Nanobody designs against a thioesterase

The starting design is a nanobody against a thioesterase from the Bacteroidota/Chlorobiota group. All structures and effects here are predicted, with no measured binding data behind them.

Target sequence: MDSEIIELESSTKIRVRYAETDKMGFVYNGMYFTYFEVGRTEMMRKAGLPYSELEKLGYQLPLVSAHVDFKSPAFYDDELEIVAHLKFEKKATMKINYNIFRDNSTIAEGYTVHSFINAVTKKPVRPPKVFIEALESASKQK

Starting nanobody: QVQLVESGGGLVQAGGSLRLSCAASGSTSSINRMGWYRQAPGKQRELVAAIFRGGITIYADSVKGRFTLSRDNAKNTVYLQMNSLKPEDTAVYYCNVIGDDEYWGQGTQVTVSS

Here is the predicted structure of the unmutated complex.
Amino acid sequence: MDSEIIELESSTKIRVRYAETDKMGFVYNGMYFTYFEVGRTEMMRKAGLPYSELEKLGYQLPLVSAHVDFKSPAFYDDELEIVAHLKFEKKATMKINYNIFRDNSTIAEGYTVHSFINAVTKKPVRPPKVFIEALESASKQK
Amino acid sequence: QVQLVESGGGLVQAGGSLRLSCAASGSTSSINRMGWYRQAPGKQRELVAAIFRGGITIYADSVKGRFTLSRDNAKNTVYLQMNSLKPEDTAVYYCNVIGDDEYWGQGTQVTVSS
């Protein structure tokens, strides 16, 4: 049977807000995980399976681990481009990679790893068929 | 830009059938999913059925076995065949299209009398 790898990429822009920065005007290190969330949430929405609807179908994608490398600081009022890239191998976990840019300069990069669970029992499941097929459909568009 | 043209809807007795259609035109190559939501008075809008570009369909539990979503790819049109209608199906039904952007139809009233 074909175990083709699914690849998706999505780009979103945000504006750094004052509340996201420290006393010196630098974005807090932990905020980059929130920026990653913005990126993956938008990627899933554009694929036609926003997280809220996945939950109504009986599934959740909890975060298992996350990693960020800080390359350059970001500041209040910067416009950042968040690029999320998924190389989905249809395994029990899913890794999403991220790059964050300001004017094509790398600000941060990293990844998150997610598992699939049944939303009611909270037990691990294999990737749902609807999830795989939605992502396959979206990846072949571009 | 995507334009949506909805048709169908109306008044029907419980147990009856209706067929809704939604035709998409414009920049349709970016469409990943087409489908229908509904909203009854005083309730949150809920997904009824959707079809993805690759052909998989999803249905709300409340309509499985009674509603069938189909698509005419040549016309970029989806059809919702609603059989065995119940008074609980009474709502405004909205066509929804998702891709790079999200689009909504103006809504079509479906009323199921007991």

Numbering is sequential along each chain, with no antibody scheme. The binder sits across the target's Gly48 loop and the helix carrying Val130 to Gln141. CDR1 and framework Tyr37 make hydrogen bonds around the loop, CDR2 lies along the helix, and CDR3 reaches Gly48 and Lys142. Each design is built on, and compared with, the best so far, called the template.

With Ile58 to Tyr in CDR2, the complex is predicted to bind far less tightly than the template. Ile58 only grazes target Leu57 and Val130, and the variant has no reliable pose. The larger ring may not fit, though such light contacts hardly explain the loss.

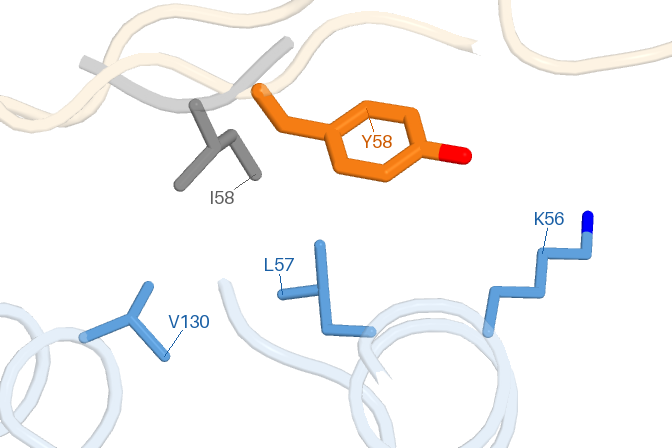
Ile58 to Tyr near target Lys56, Leu57 and Val130, with the old side chain gray, the new one orange and the target blue. Each close-up shows one of several predicted models, with close polar atoms joined by dashes; a bond that most other predictions lack is treated as absent in the text.

For Ile56 to Leu in CDR2, predicted binding improves. Both side chains rest on target Val130 and Glu133, but binder Phe52 now also reaches Glu133, and the Gly54 backbone hydrogen-bonds to it. Moving the branch one carbon outward may let CDR2 settle closer to the helix. This design becomes the template.

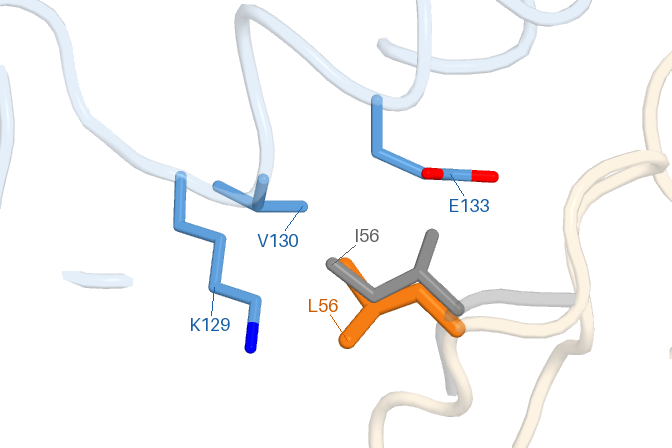
Ile56 to Leu beside target Lys129, Val130 and Glu133.

The set Asn32 to Ser, Arg53 to His and Leu56 to Asn is predicted to underperform the template badly. In the template, CDR1's Asn32 hydrogen-bonds to the target's Lys46 backbone and Gln141, while CDR2's Arg53 lies against Ser137 and Gln141. No convincing pose emerges. Shorter side chains may miss these partners, and a polar Asn56 may suit Val130 poorly.

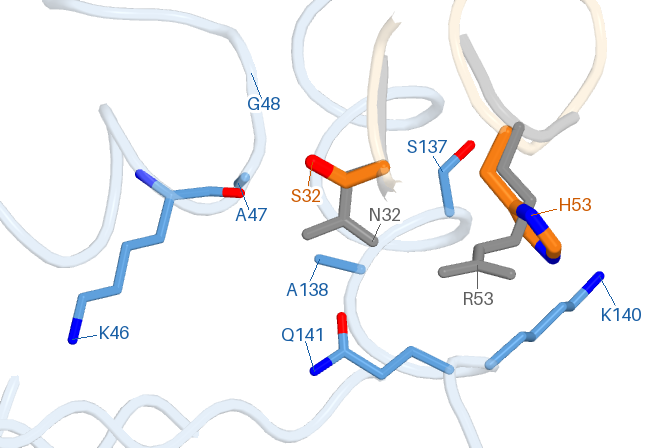
Asn32 to Ser and Arg53 to His, overlaid on the template pose near target Lys46, Ser137 and Gln141.

Incorporating Phe52 to Leu, Gly54 to Arg and Leu56 to Ala is expected to reduce affinity. Both shrunken CDR2 side chains lose target Val130, and binder Ile98 leaves Gly48. Arg54 gains packing on Glu136 and Ser137, though its backbone no longer bonds to Glu133. Binder Ile58 moves onto Val130 and Arg53 bonds to the Ser139 backbone, but these gains apparently cannot offset the losses.

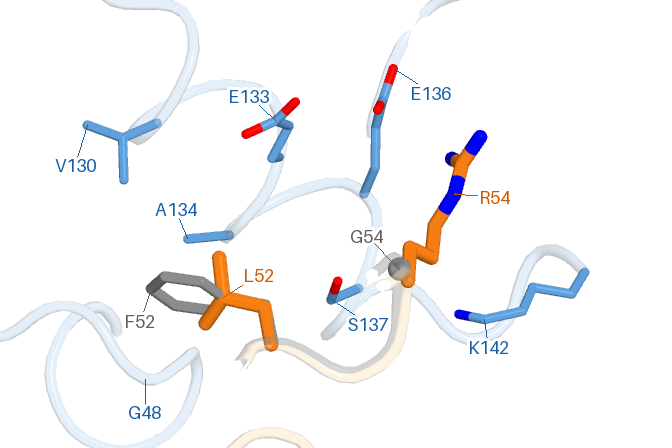
Phe52 to Leu and Gly54 to Arg among target Gly48, Val130, Glu133, Glu136 and Ser137.

Carrying Ser30 to His, Arg33 to Tyr and Phe52 to Leu, the binder is severely impaired in predicted binding. Ser30 only brushes target Gln141, but Arg33, also in CDR1, hydrogen-bonds to the Gly48 backbone and forms a salt bridge with Glu53, which neutral tyrosine cannot do. The variant finds no dependable pose, and the three effects cannot be separated.

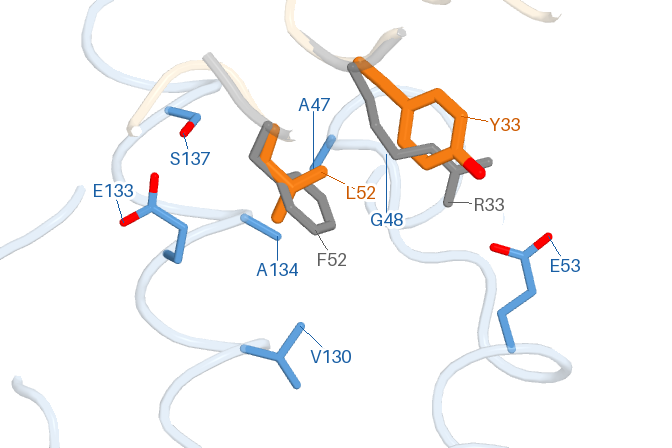
Phe52 to Leu and Arg33 to Tyr, overlaid on the template pose near target Gly48, Glu53 and Val130.

Phe52 to Leu alone is, in short, predicted to be far worse. The ring spans target Gly48, Val130, Glu133 and Ala134, linking loop and helix, and with leucine the pose becomes uncertain. A flat ring probably suits the shallow surface left by glycine and alanine. Leu52 does hold a pose alongside Arg54 and Ala56, so its cost seems to depend on its neighbors.

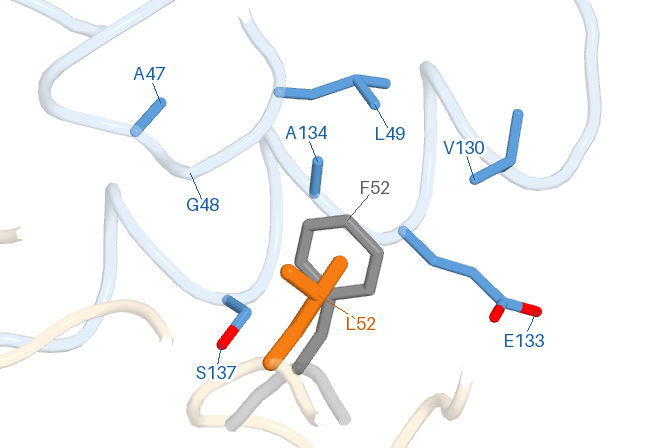
Phe52 to Leu facing target Gly48, Val130, Glu133 and Ala134.

With Ser29 to Arg, Phe52 to Trp and Asp100 to Tyr, the modelled complex binds much less tightly than the template. No pose is well supported. CDR1's Ser29 lies at the rim near target Gln141 and Lys142, and CDR3's Asp100 hydrogen-bonds to Gln141 in this template. Tryptophan may overfill the Phe52 site, or arginine may be repelled by Lys142.

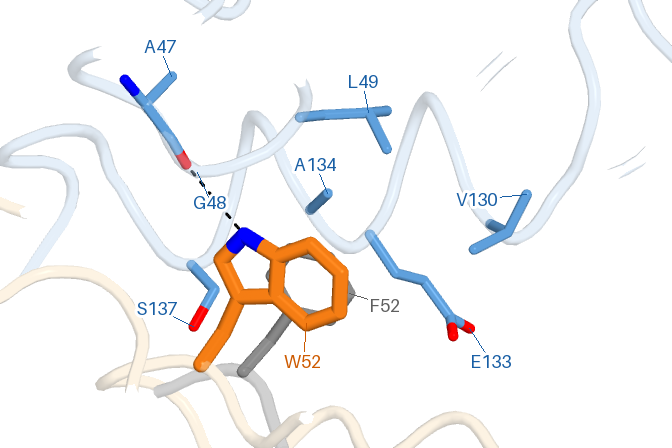
Phe52 to Trp facing target Gly48, Val130, Glu133 and Ala134.

For Leu56 to Ile, Ile58 to Glu and Asp100 to Phe, predicted binding deteriorates sharply. The variant cannot be placed with confidence. Ile56 is compatible with the starting pose, so the other edits are likelier causes: Glu58 brings charge near hydrophobic target Leu57 and Val130, and Phe100 cannot keep the side-chain hydrogen bond to Gln141.

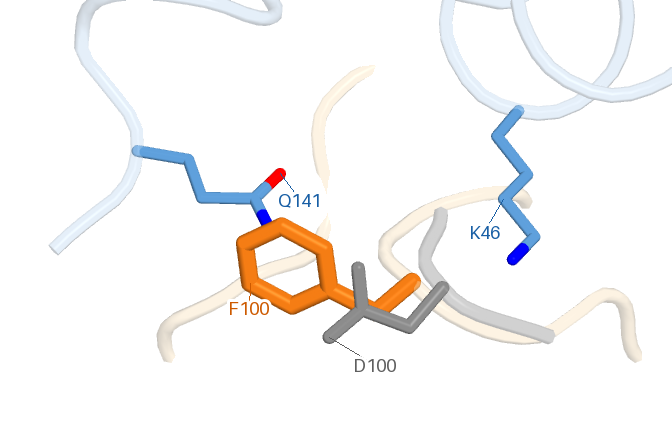
Asp100 to Phe, overlaid on the template pose near target Lys46 and Gln141.

The set Asn32 to Met, Gly54 to Ser and Gly99 to Gln falls far below the template in prediction, with no trustworthy pose. Methionine lacks the amide with which Asn32 can link target Lys46 and Gln141. The other edits add side chains where the Gly54 backbone bonds to Glu133 and Ser137 and where CDR3's Gly99 skims Lys46. Any of these could contribute.

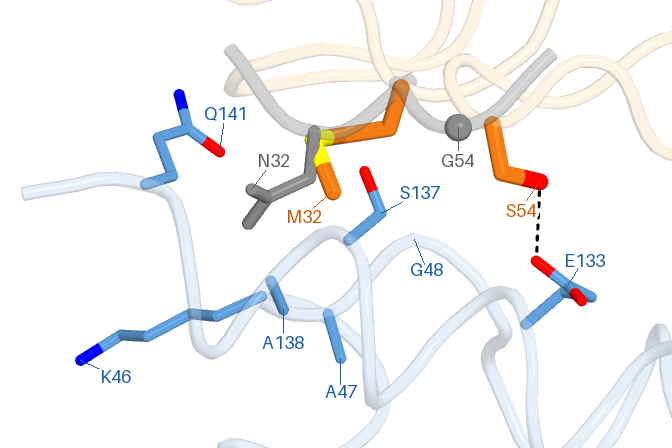
Asn32 to Met and Gly54 to Ser near target Lys46, Glu133, Ser137 and Gln141.

Incorporating Arg53 to Asn is predicted to reduce affinity. Arginine hydrogen-bonds to the target's Ser137 backbone and lies against Ser137 and Gln141, whereas asparagine makes only glancing contact with either. The position seems to need enough length to cover the helix.

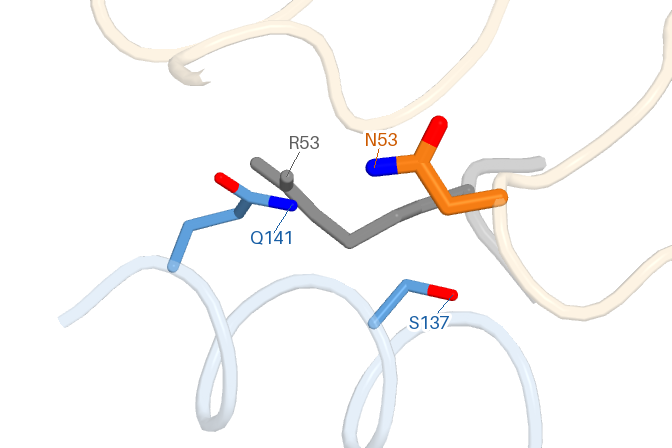
Arg53 to Asn beside target Ser137 and Gln141.

Carrying Arg53 to Tyr, Gly54 to Arg and Ile98 to Leu, the binder is improved in predicted binding. Tyr53 lies on target Ser137 and Lys140, and its backbone hydrogen-bonds to Ser137. Arg54 packs along Glu136, Ser137 and Lys140 and forms a salt bridge with Glu136, despite the like charge of Lys140. The backbone bond to Glu133 passes from binder position 54 to Gly55 and Leu56. In CDR3, Leu98 keeps Gly48 and trades Lys46 for Pro50, a good nonpolar partner. Broader coverage of the helix plausibly helps, but no edit can be credited alone. All three enter the template.

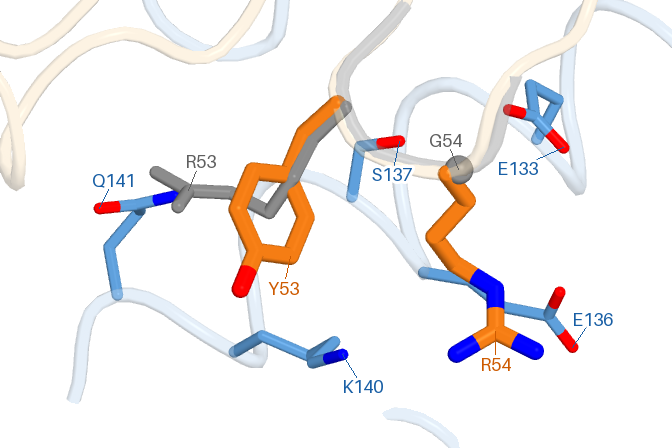
Gly54 to Arg and Arg53 to Tyr along target Glu133, Glu136, Ser137 and Lys140.

The prediction for Ser29 to Gln, Asn32 to Met and Phe52 to Thr is, briefly, much worse. No credible pose remains. Ser29 is peripheral, but the other edits remove both the amide between target Lys46 and Gln141 and the ring over Gly48 and Ala134, probably weakening two links between loop and helix at once.

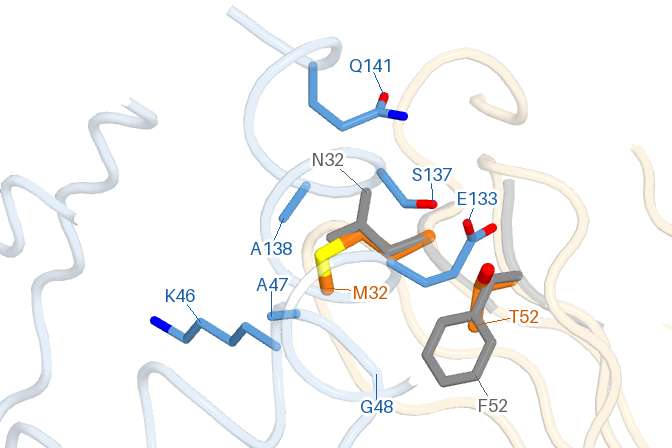
Asn32 to Met and Phe52 to Thr, overlaid on the template pose near target Lys46, Gly48, Glu133 and Gln141.

With Arg33 to Asn, Gly55 to Arg and Gly99 to Glu, the complex is expected to bind far less tightly than the template. Its pose is unresolved. Asparagine cannot replace the salt bridge to target Glu53, and arginine at 55 may distort the CDR2 backbone that bonds to Glu133. Glu99 could in principle pair with nearby Lys46, but no rescue is evident.

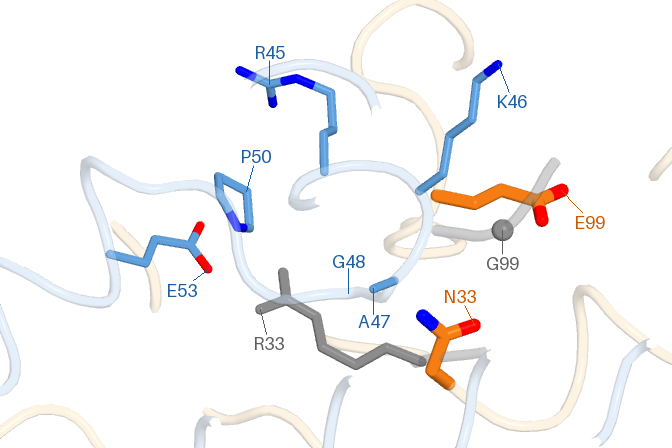
Arg33 to Asn and Gly99 to Glu, overlaid on the template pose near target Lys46, Gly48 and Glu53.

For Tyr53 to Thr, Gly99 to Tyr and Glu102 to Ser, computed binding deteriorates greatly, leaving no firm pose. Threonine is probably too short to cover target Ser137 and Lys140. In CDR3, Tyr99 adds bulk beside Lys46, and Ser102 removes a negative charge loosely adjacent to Arg45. Their shares of the loss are unknown.

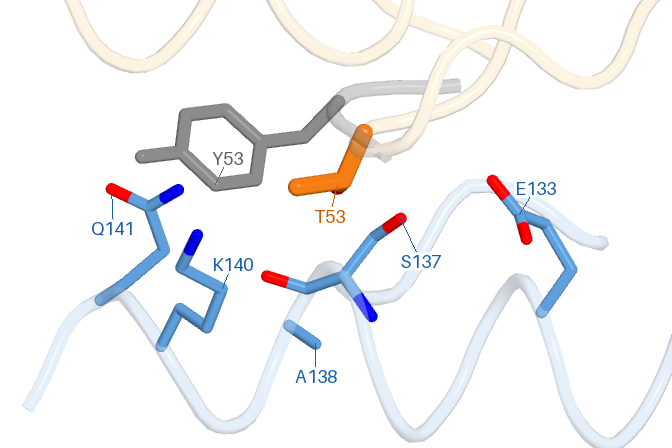
Tyr53 to Thr, overlaid on the template pose near target Ser137 and Lys140.

The set Ile31 to Leu, Tyr53 to Phe and Leu56 to Lys is predicted to underperform the template by a wide margin, without a settled pose. CDR1's Ile31 bonds to target Gln141 through its backbone, and Phe53 retains a ring, so both edits look mild. Lys56 puts a charge against Val130 and may be the costliest, although it is not tested alone.

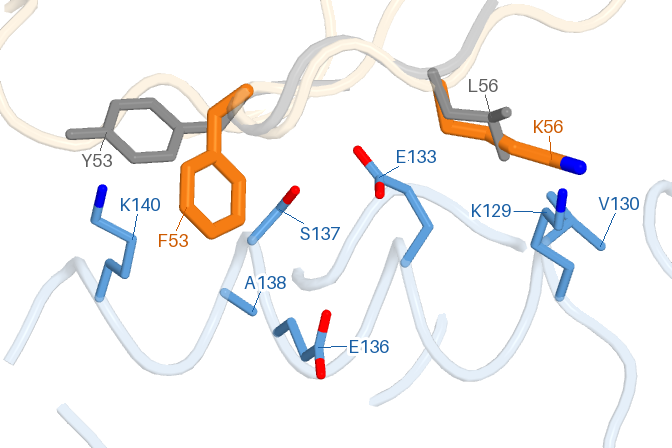
Tyr53 to Phe and Leu56 to Lys, overlaid on the template pose near target Val130, Glu133, Ser137 and Lys140.

The best design carries Arg53 to Tyr, Gly54 to Arg, Ile56 to Leu and Ile98 to Leu. It is predicted to bind far better than the start, with moderate confidence in its interface.

Final nanobody: QVQLVESGGGLVQAGGSLRLSCAASGSTSSINRMGWYRQAPGKQRELVAAIFYRGLTIYADSVKGRFTLSRDNAKNTVYLQMNSLKPEDTAVYYCNVLGDDEYWGQGTQVTVSS

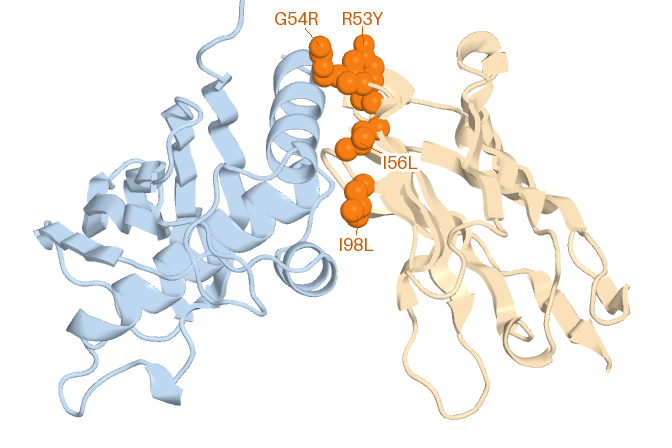
The final complex, with the target pale blue, the binder pale orange and the side chains that differ from the start as orange spheres.

The predictions favor a binder that ties the target's Gly48 loop to the neighboring helix. Phenylalanine at binder position 52 covers Gly48, Val130 and Ala134, with leucine at 56 against Val130 and Glu133. Position 53 wants a large side chain over Ser137. Tyr53 does well together with Arg54, which pairs with Glu136, and Leu98, which meets Gly48 and Pro50. The favored designs keep Gly55, Asn32 between Lys46 and Gln141, and Arg33 and Tyr37 on Glu53.

The clearest things to avoid are leucine at 52, asparagine at 53 and tyrosine at 58, each unfavorable in prediction on its own. Polar or charged residues at 56, replacements for Asn32 or Arg33, aromatics at 100 and added bulk at 99 also accompany large predicted losses, but only in combination with other edits.